Q: What are the starting sequences?

A: The target is a Pseudomonas protein annotated as containing a microcin J25-processing protein McjB C-terminal domain: MLDISAVILKSKLGRTRKDAQVDTCSVFAAALYDFLIDRGIPTKMVTAVKKGLGAWAHAVVEVDGRYFDSLGEFSISTYRDRARIHPSVNIDVSYVPDTRADCFEEEFIEMYNFYLRMLNKAVA

The binder is an antibody Fv: VH: QVQLQESGPGLVEPSGTLSLTCAVSGGSISGDYFWTWVRQTPGTGLEWIGEITHKGYTTYNPSLKSRVTISVDKSKNQFSLKLSSVIAADTAAYYCARSTYSIDYFEYWGQGTLVTVSS VL: DIQMTQSPSSLSASVGDRVSITCRASQNIDDDVNWYQQKPGKAPKLLINAASNRASGVPSRVSGSGSGTDFTLTISSLQSEDFATYYCQQTYNRYPTFGQGTKVEIK

Modelled complex:
Amino acid sequence: MLDISAVILKSKLGRTRKDAQVDTCSVFAAALYDFLIDRGIPTKMVTAVKKGLGAWAHAVVEVDGRYFDSLGEFSISTYRDRARIHPSVNIDVSYVPDTRADCFEEEFIEMYNFYLRMLNKAVA
Amino acid sequence: QVQLQESGPGLVEPSGTLSLTCAVSGGSISGDYFWTWVRQTPGTGLEWIGEITHKGYTTYNPSLKSRVTISVDKSKNQFSLKLSSVIAADTAAYYCARSTYSIDYFEYWGQGTLVTVSS
Amino acid sequence: DIQMTQSPSSLSASVGDRVSITCRASQNIDDDVNWYQQKPGKAPKLLINAASNRASGVPSRVSGSGSGTDFTLTISSLQSEDFATYYCQQTYNRYPTFGQGTKVEIK
């Protein structure tokens, strides 16, 4: 069985090339989606939405109830650790379908190709 | 065995368009491949121009991007290069090549074709 | 853009000599370096991928080493068929770039 987090980490995209985590997270999610679908893994594109102070939206993929971004598995727990958020602070994150994963700007095609190549190279 | 062969005019007038085709034999152009153009001059050495997938997704060298178009024709099992507004510095040997999503080196190369931009 | 600087630009050596060619990247590129050999009138031929992995059919006298920014191609005992031009190539980002080449000539 494919270890999705291990593949993502071996690709070094989020840890070394932070664009995959921030500016082009939807492009990374699209590449990861296609990478997993090509391997017969049922996958969905979703947007993680945080409400309240410091609100944000973040593109991720969902596999069997687990979520993944360019730093590996994504959850409220991993987000809290990454952002060093105190345990007493409430975090309100919901997940909605992300229809943009099937269509992205032409300027991002080069990044899509690169992210997909790095994921495939990580399992080679 | 996969083989690649460049073809096209060897002489192009300044400000014109360089146009080359790479014919693929011994394998299909469709698949998880990057179909690539690389050029070589004595002054600049090897220079990666860009690549295309069978789905038409391109990546271009930023220094050439405004003048480059790479295309794929699945029905003819070939891909092509157009470089517009050529100048003398575009005189080079042009190679087509292939890589895959899982390897990052060029495993197959064409023989190369010299294109001269004459004044 | 990641710049690859090769040195020397050329060298003269005798059969049996040990030669080394270096390639320096303008930033850390892990081990994402390939080495090619090119003889006149021919396309480049892969020798080494991922800094140190020898391609099929490449003799054991040819080796690669390095990581980060500094990489070396070594030919431990130069043979007549090794007189060629050698190029390094980075594949760390989406825009591969080559070193300028090192011509190895017989003395």

Q: Where does the antibody sit?

A: Mostly on a helical stretch of the target from I109 to K121, which presents acidic E110, basic R117 and K121, and nonpolar side chains such as M111 and F114. The target's loop residue K12 also takes part. Binder residues are marked VH or VL and numbered sequentially along each chain, rather than by an antibody scheme. All structures and outcomes here are computed, not measured, and real binding may differ.

Q: Each round mutates the parent, the best design so far. What does VH S102→T in CDR-H3 do?

A: Predicted affinity decreases sharply. The serine only grazes the target's N120, K121 and A124, and with threonine the model cannot place the antibody reliably. The extra methyl group may crowd this spot or disturb the loop, though such light contacts hardly explain so large an effect. Serine stays.

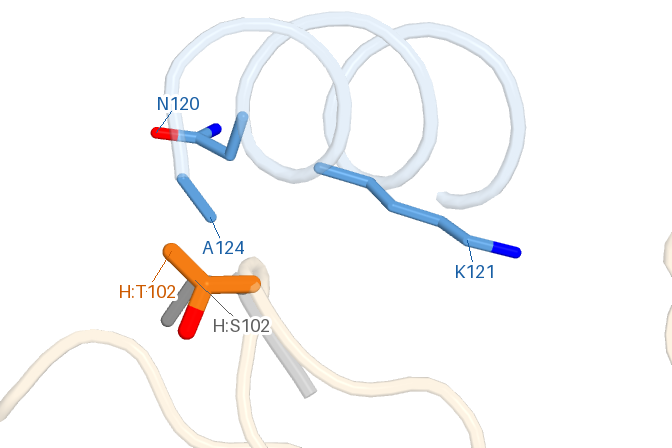
VH S102→T beside target N120, K121 and A124, with the old side chain in gray, the new one in orange and the target's residues in blue. Throughout, dashed lines are the polar contacts of just the one model drawn; only those that persist from model to model count as bonds in the text.

Q: What about VL Y95→R in CDR-L3?

A: This mutation is strongly disfavored by the calculation. The tyrosine hydrogen-bonds to the target's E110. Arginine could in principle pair with that glutamate, yet no dependable binding arrangement emerges. A complementary charge apparently cannot substitute for a rigid ring that holds a hydroxyl in position, and the parent is unchanged.

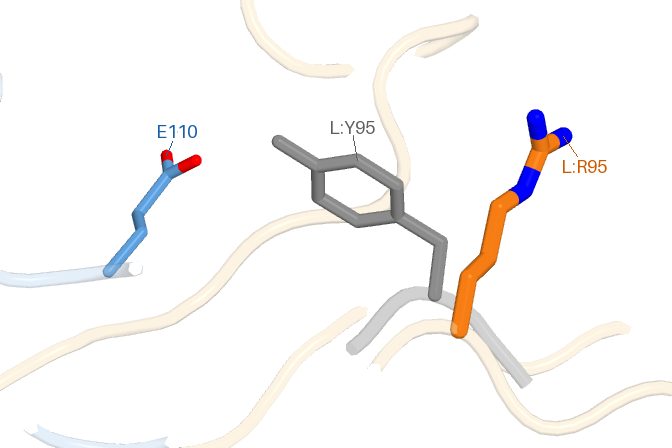
VL Y95→R, shown with target E110.

Q: How does VH E51→Y in CDR-H2 fare?

A: It is expected to enhance affinity. The glutamate forms a salt bridge with the target's R117, whereas the tyrosine rests against the target's N113. R117 finds other partners, forming a salt bridge with VH D104 and a hydrogen bond to the backbone of VL T91. The backbone of VH T58 also gains a hydrogen bond to N113. The ring and the rearranged polar contacts together seem to outweigh the lost ion pair, and this design becomes the parent.

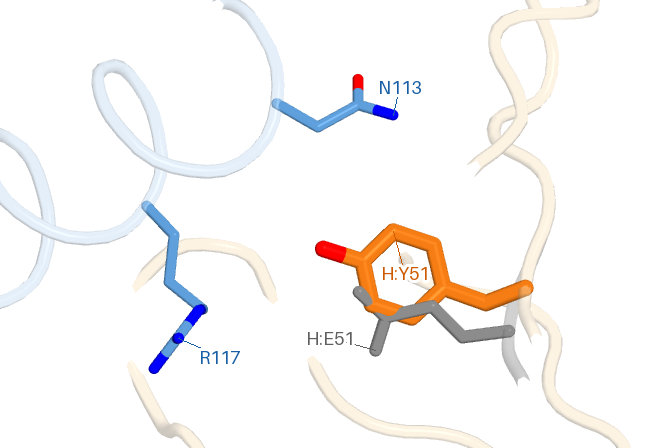
VH E51→Y, shown with target N113 and R117.

Q: And VL D30→I in CDR-L1?

A: That variant is predicted to bind worse. Aspartate makes a salt bridge with the target's K12, while isoleucine can only lie against the lysine. Elsewhere, VL Y95 loses its packing against the target's E110. Nonpolar contact appears to be a poor trade for charge pairing here, so the aspartate remains.

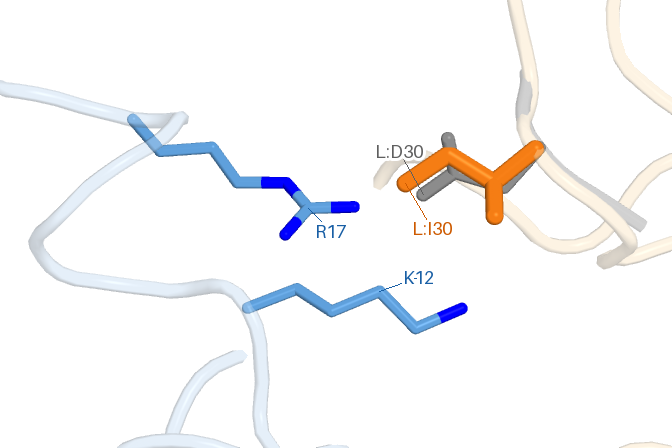
VL D30→I near target K12 and R17.

Q: What happens with VH K55→H in CDR-H2?

A: It is expected to reduce affinity greatly, and is dropped. The lysine has no persistent contact with the target, yet with histidine the modelled complex becomes unreliable. The contacts do not explain this. A longer-range attraction to the target's acidic D34 is possible, but only a guess.

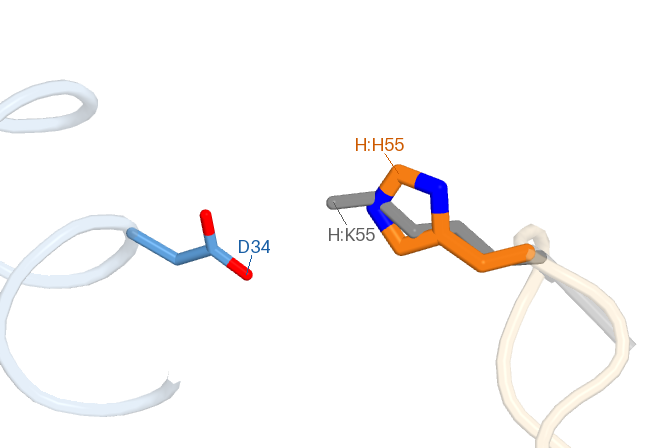
VH K55→H, shown with target D34.

Q: How about VH Y57→V, in the same loop?

A: Predicted affinity falls steeply. The tyrosine lies against the target's I109 and Y112, and with valine the model finds no convincing way to dock the antibody. Valine is hydrophobic too, but probably too short to cover the surface that a broad aromatic ring reaches. The parent keeps its tyrosine.

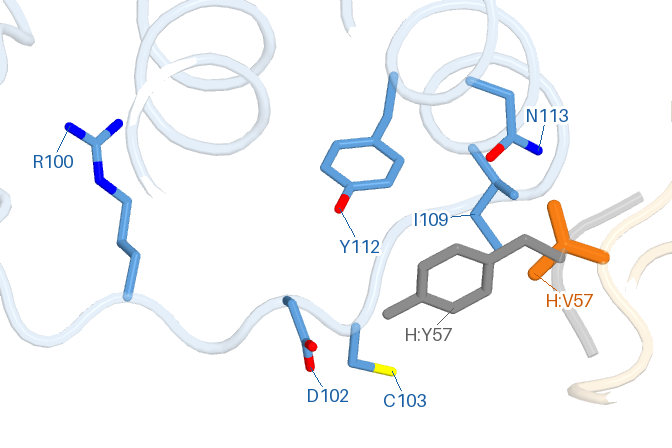
VH Y57→V among target residues including I109, Y112 and N113.

Q: What does VL T91→Q in CDR-L3 give?

A: The calculation disfavors it, so threonine stays. Both residues hydrogen-bond to the target's R117 through the backbone, leaving the contacts with no clear answer. The longer glutamine may simply fit less comfortably in the loop.

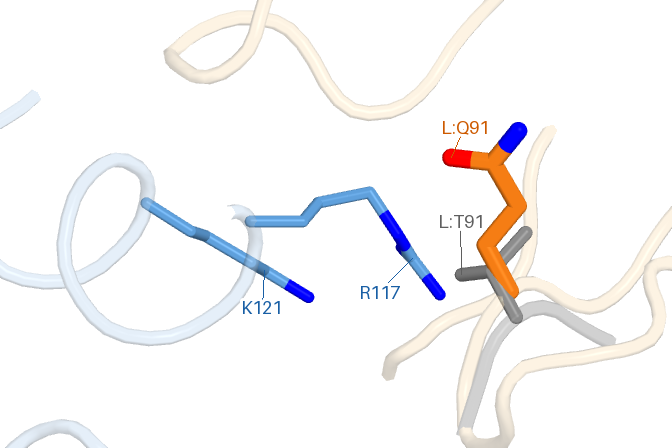
VL T91→Q near target R117 and K121.

Q: And VL P96→Y, further along CDR-L3?

A: Predicted affinity increases. Proline makes no lasting contact with the target, but tyrosine both hydrogen-bonds to the target's R117 and packs against it. Tyrosine suits arginine, offering a polar hydroxyl and a flat ring for the side chain to lie along. VH D104 loses its salt bridge to R117, apparently an affordable cost. The new parent carries both VH Y51 and VL Y96.

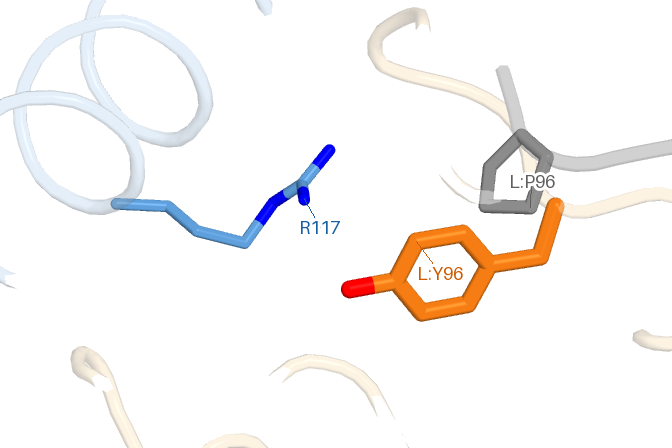
VL P96→Y, shown with target R117.

Q: What is the result of VH S99→K in CDR-H3?

A: The variant is predicted to bind far worse, and is set aside. This serine hydrogen-bonds to the target's R117 in the starting design, though it has no consistent target contact in the present parent. With lysine, no trustworthy complex is predicted. A long, positive side chain so near R117 plausibly brings both crowding and repulsion.

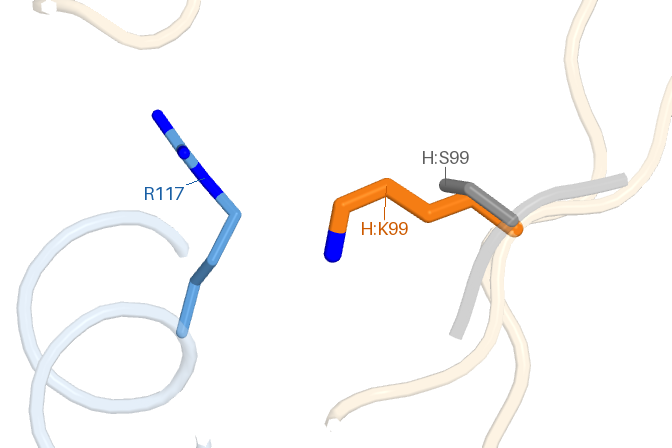
VH S99→K overlaid on the parent's pose, with target R117.

Q: How does VL Y95→H turn out?

A: It is heavily disfavored by the calculation. The tyrosine packs against the target's E110 as well as hydrogen-bonding to it, and histidine sustains neither contact. The antibody shifts, with VH F34 losing its packing on the target's N113 and VH Y57 losing its packing on the target's F104. Taken with the arginine result, this suggests the position needs tyrosine's particular reach and shape, so it is retained.

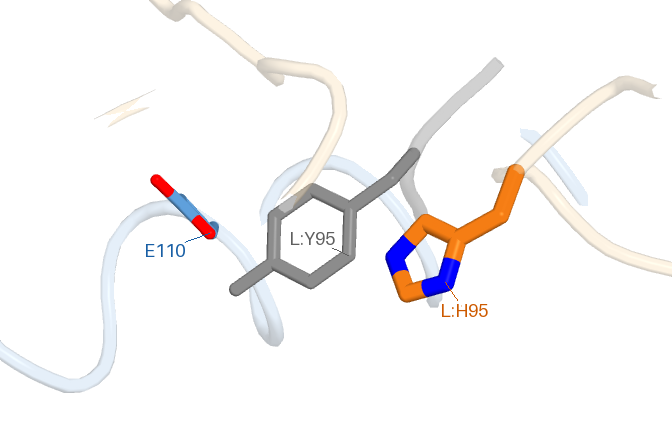
VL Y95→H, shown with target E110.

Q: What about VL T91→I?

A: This mutation is expected to reduce affinity. The backbone hydrogen bond to the target's R117 survives, and VH D104 even gains packing and a salt bridge with that arginine, so the contacts do not account for the decline. Glutamine and isoleucine are both larger than threonine, which hints at limited room. The parent stands.

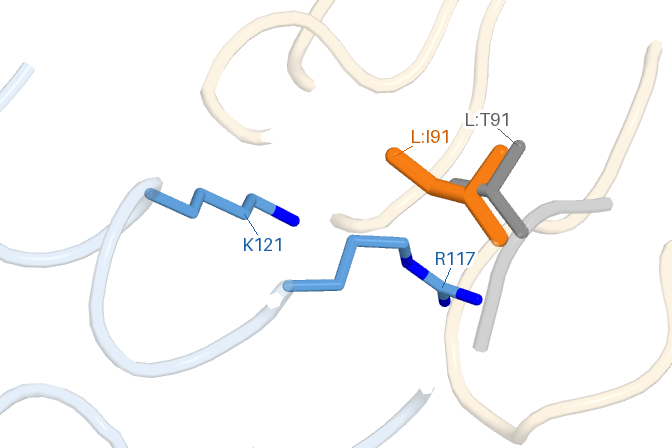
VL T91→I near target R117 and K121.

Q: What does VL R94→G in CDR-L3 do?

A: Predicted affinity decreases by a wide margin. In the parent, the arginine lies across the target's E110, M111 and F114 and forms a salt bridge with E110. Glycine has no side chain for either job and may loosen the loop, and the antibody's placement becomes uncertain. This round alone cannot tell which loss matters, and the mutation is not kept.

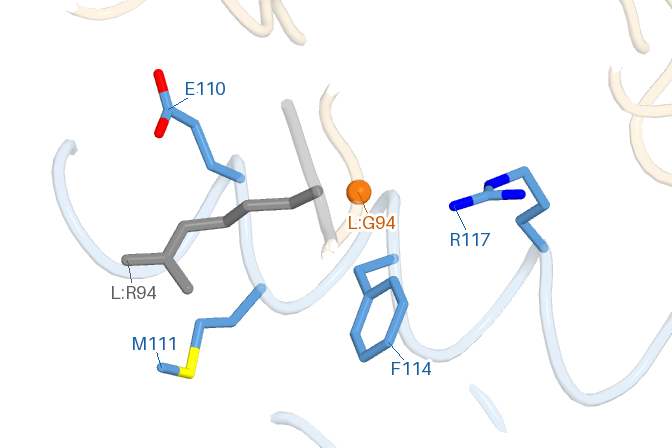
VL R94→G, shown with target E110, M111, F114 and R117.

Q: And VL R94→I?

A: This one is predicted to bind better. Isoleucine gives up the contacts with the target's E110, salt bridge included, but still packs against M111 and F114. Set beside glycine, it suggests that covering this nonpolar patch matters more than carrying a charge. A compact hydrophobic side chain may do so more economically than a long, flexible arginine. VL I94 joins the two tyrosine mutations in the parent.

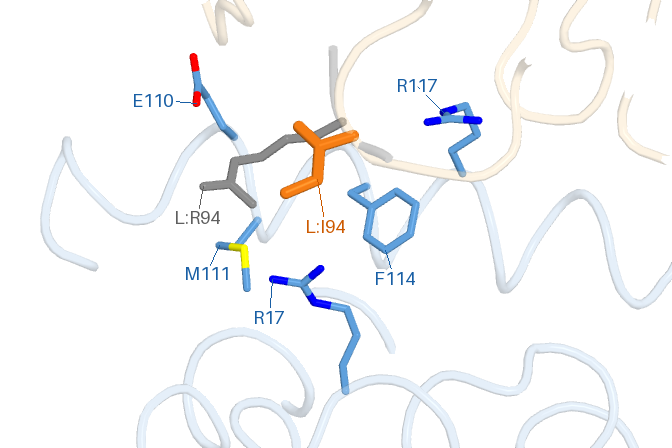
VL R94→I among target residues including E110, M111 and F114.

Q: How does its neighbor respond, with VL N93→G?

A: Predicted affinity is essentially unchanged. The hydrogen bond to the target's R117 comes from the backbone, so glycine preserves it, and VH Y51 picks up a hydrogen bond to R117 too. The asparagine side chain seems to contribute little, but with no clear gain the parent keeps it.

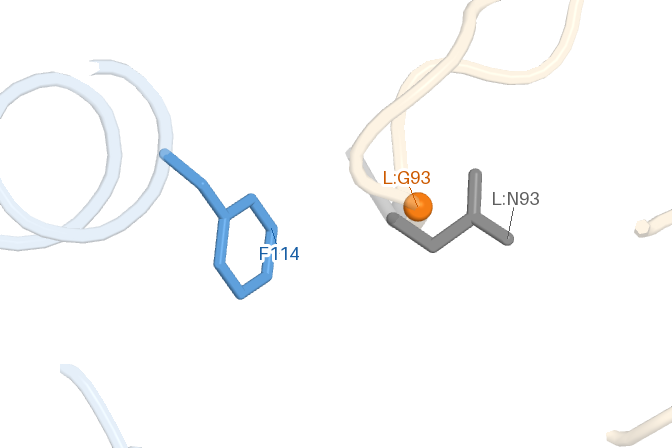
VL N93→G, shown with target F114.

Q: What does VH S102→T do on this parent?

A: It is again predicted to bind worse, though less drastically than on the starting design. Serine now packs against the target's N120, while threonine only brushes N120, K121 and A124. VH F34 also loses its packing on the target's N113. Both rounds suggest that a branched side chain sits poorly here, and serine stays.

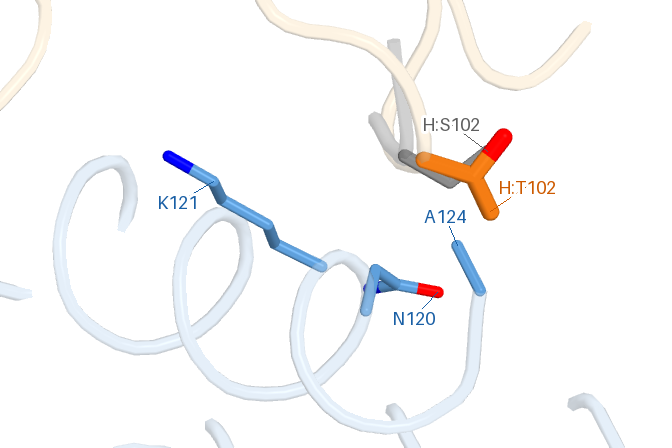
VH S102→T beside target N120, K121 and A124.

Q: Which design comes out best overall?

A: The one combining VH E51→Y, VL P96→Y and VL R94→I. It is predicted to bind far better than the starting design, although its modelled interface is only moderately certain. Its sequence is: VH: QVQLQESGPGLVEPSGTLSLTCAVSGGSISGDYFWTWVRQTPGTGLEWIGYITHKGYTTYNPSLKSRVTISVDKSKNQFSLKLSSVIAADTAAYYCARSTYSIDYFEYWGQGTLVTVSS VL: DIQMTQSPSSLSASVGDRVSITCRASQNIDDDVNWYQQKPGKAPKLLINAASNRASGVPSRVSGSGSGTDFTLTISSLQSEDFATYYCQQTYNIYYTFGQGTKVEIK

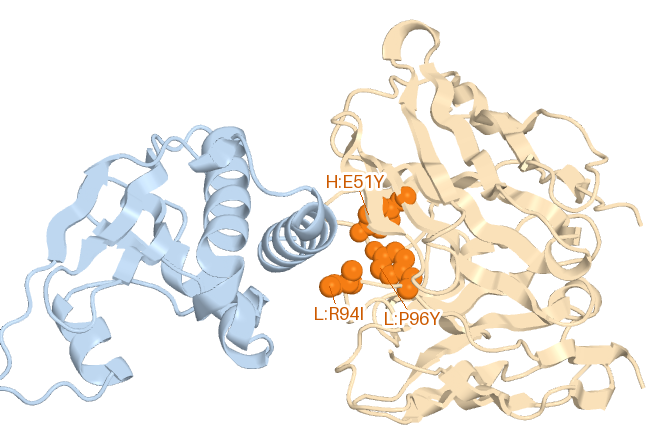
The whole final complex, with the target in pale blue, the binder in pale orange and the side chains that differ from the start as orange spheres.

Q: So what does this target want from a binder?

A: The predictions favor close-fitting aromatic and nonpolar side chains along its helix. They favor tyrosine at VH 57 over the target's F104, I109 and Y112, at VH 51 against N113, at VL 95 against E110, and at VL 96 against R117. At VL 94 they favor a hydrophobic residue such as isoleucine on M111 and F114. R117 is also held by the backbone of VL T91 and VL N93.

Charge pairing appears useful in selected places. Aspartate is favored at VL 30, opposite the target's K12. The final model also pairs VL D32 and VH D104 with the target's K121, and VH K65 with its E110, though no round tests those residues. The salt bridges from VH 51 and VL 94, by contrast, are replaceable in the calculation.

The predictions argue against enlarging VH S99, VH S102 or VL T91, shrinking VH Y57, stripping the side chain from VL 94, and exchanging VL Y95 for arginine or histidine. They also favor keeping VH K55, even without a steady contact to explain it.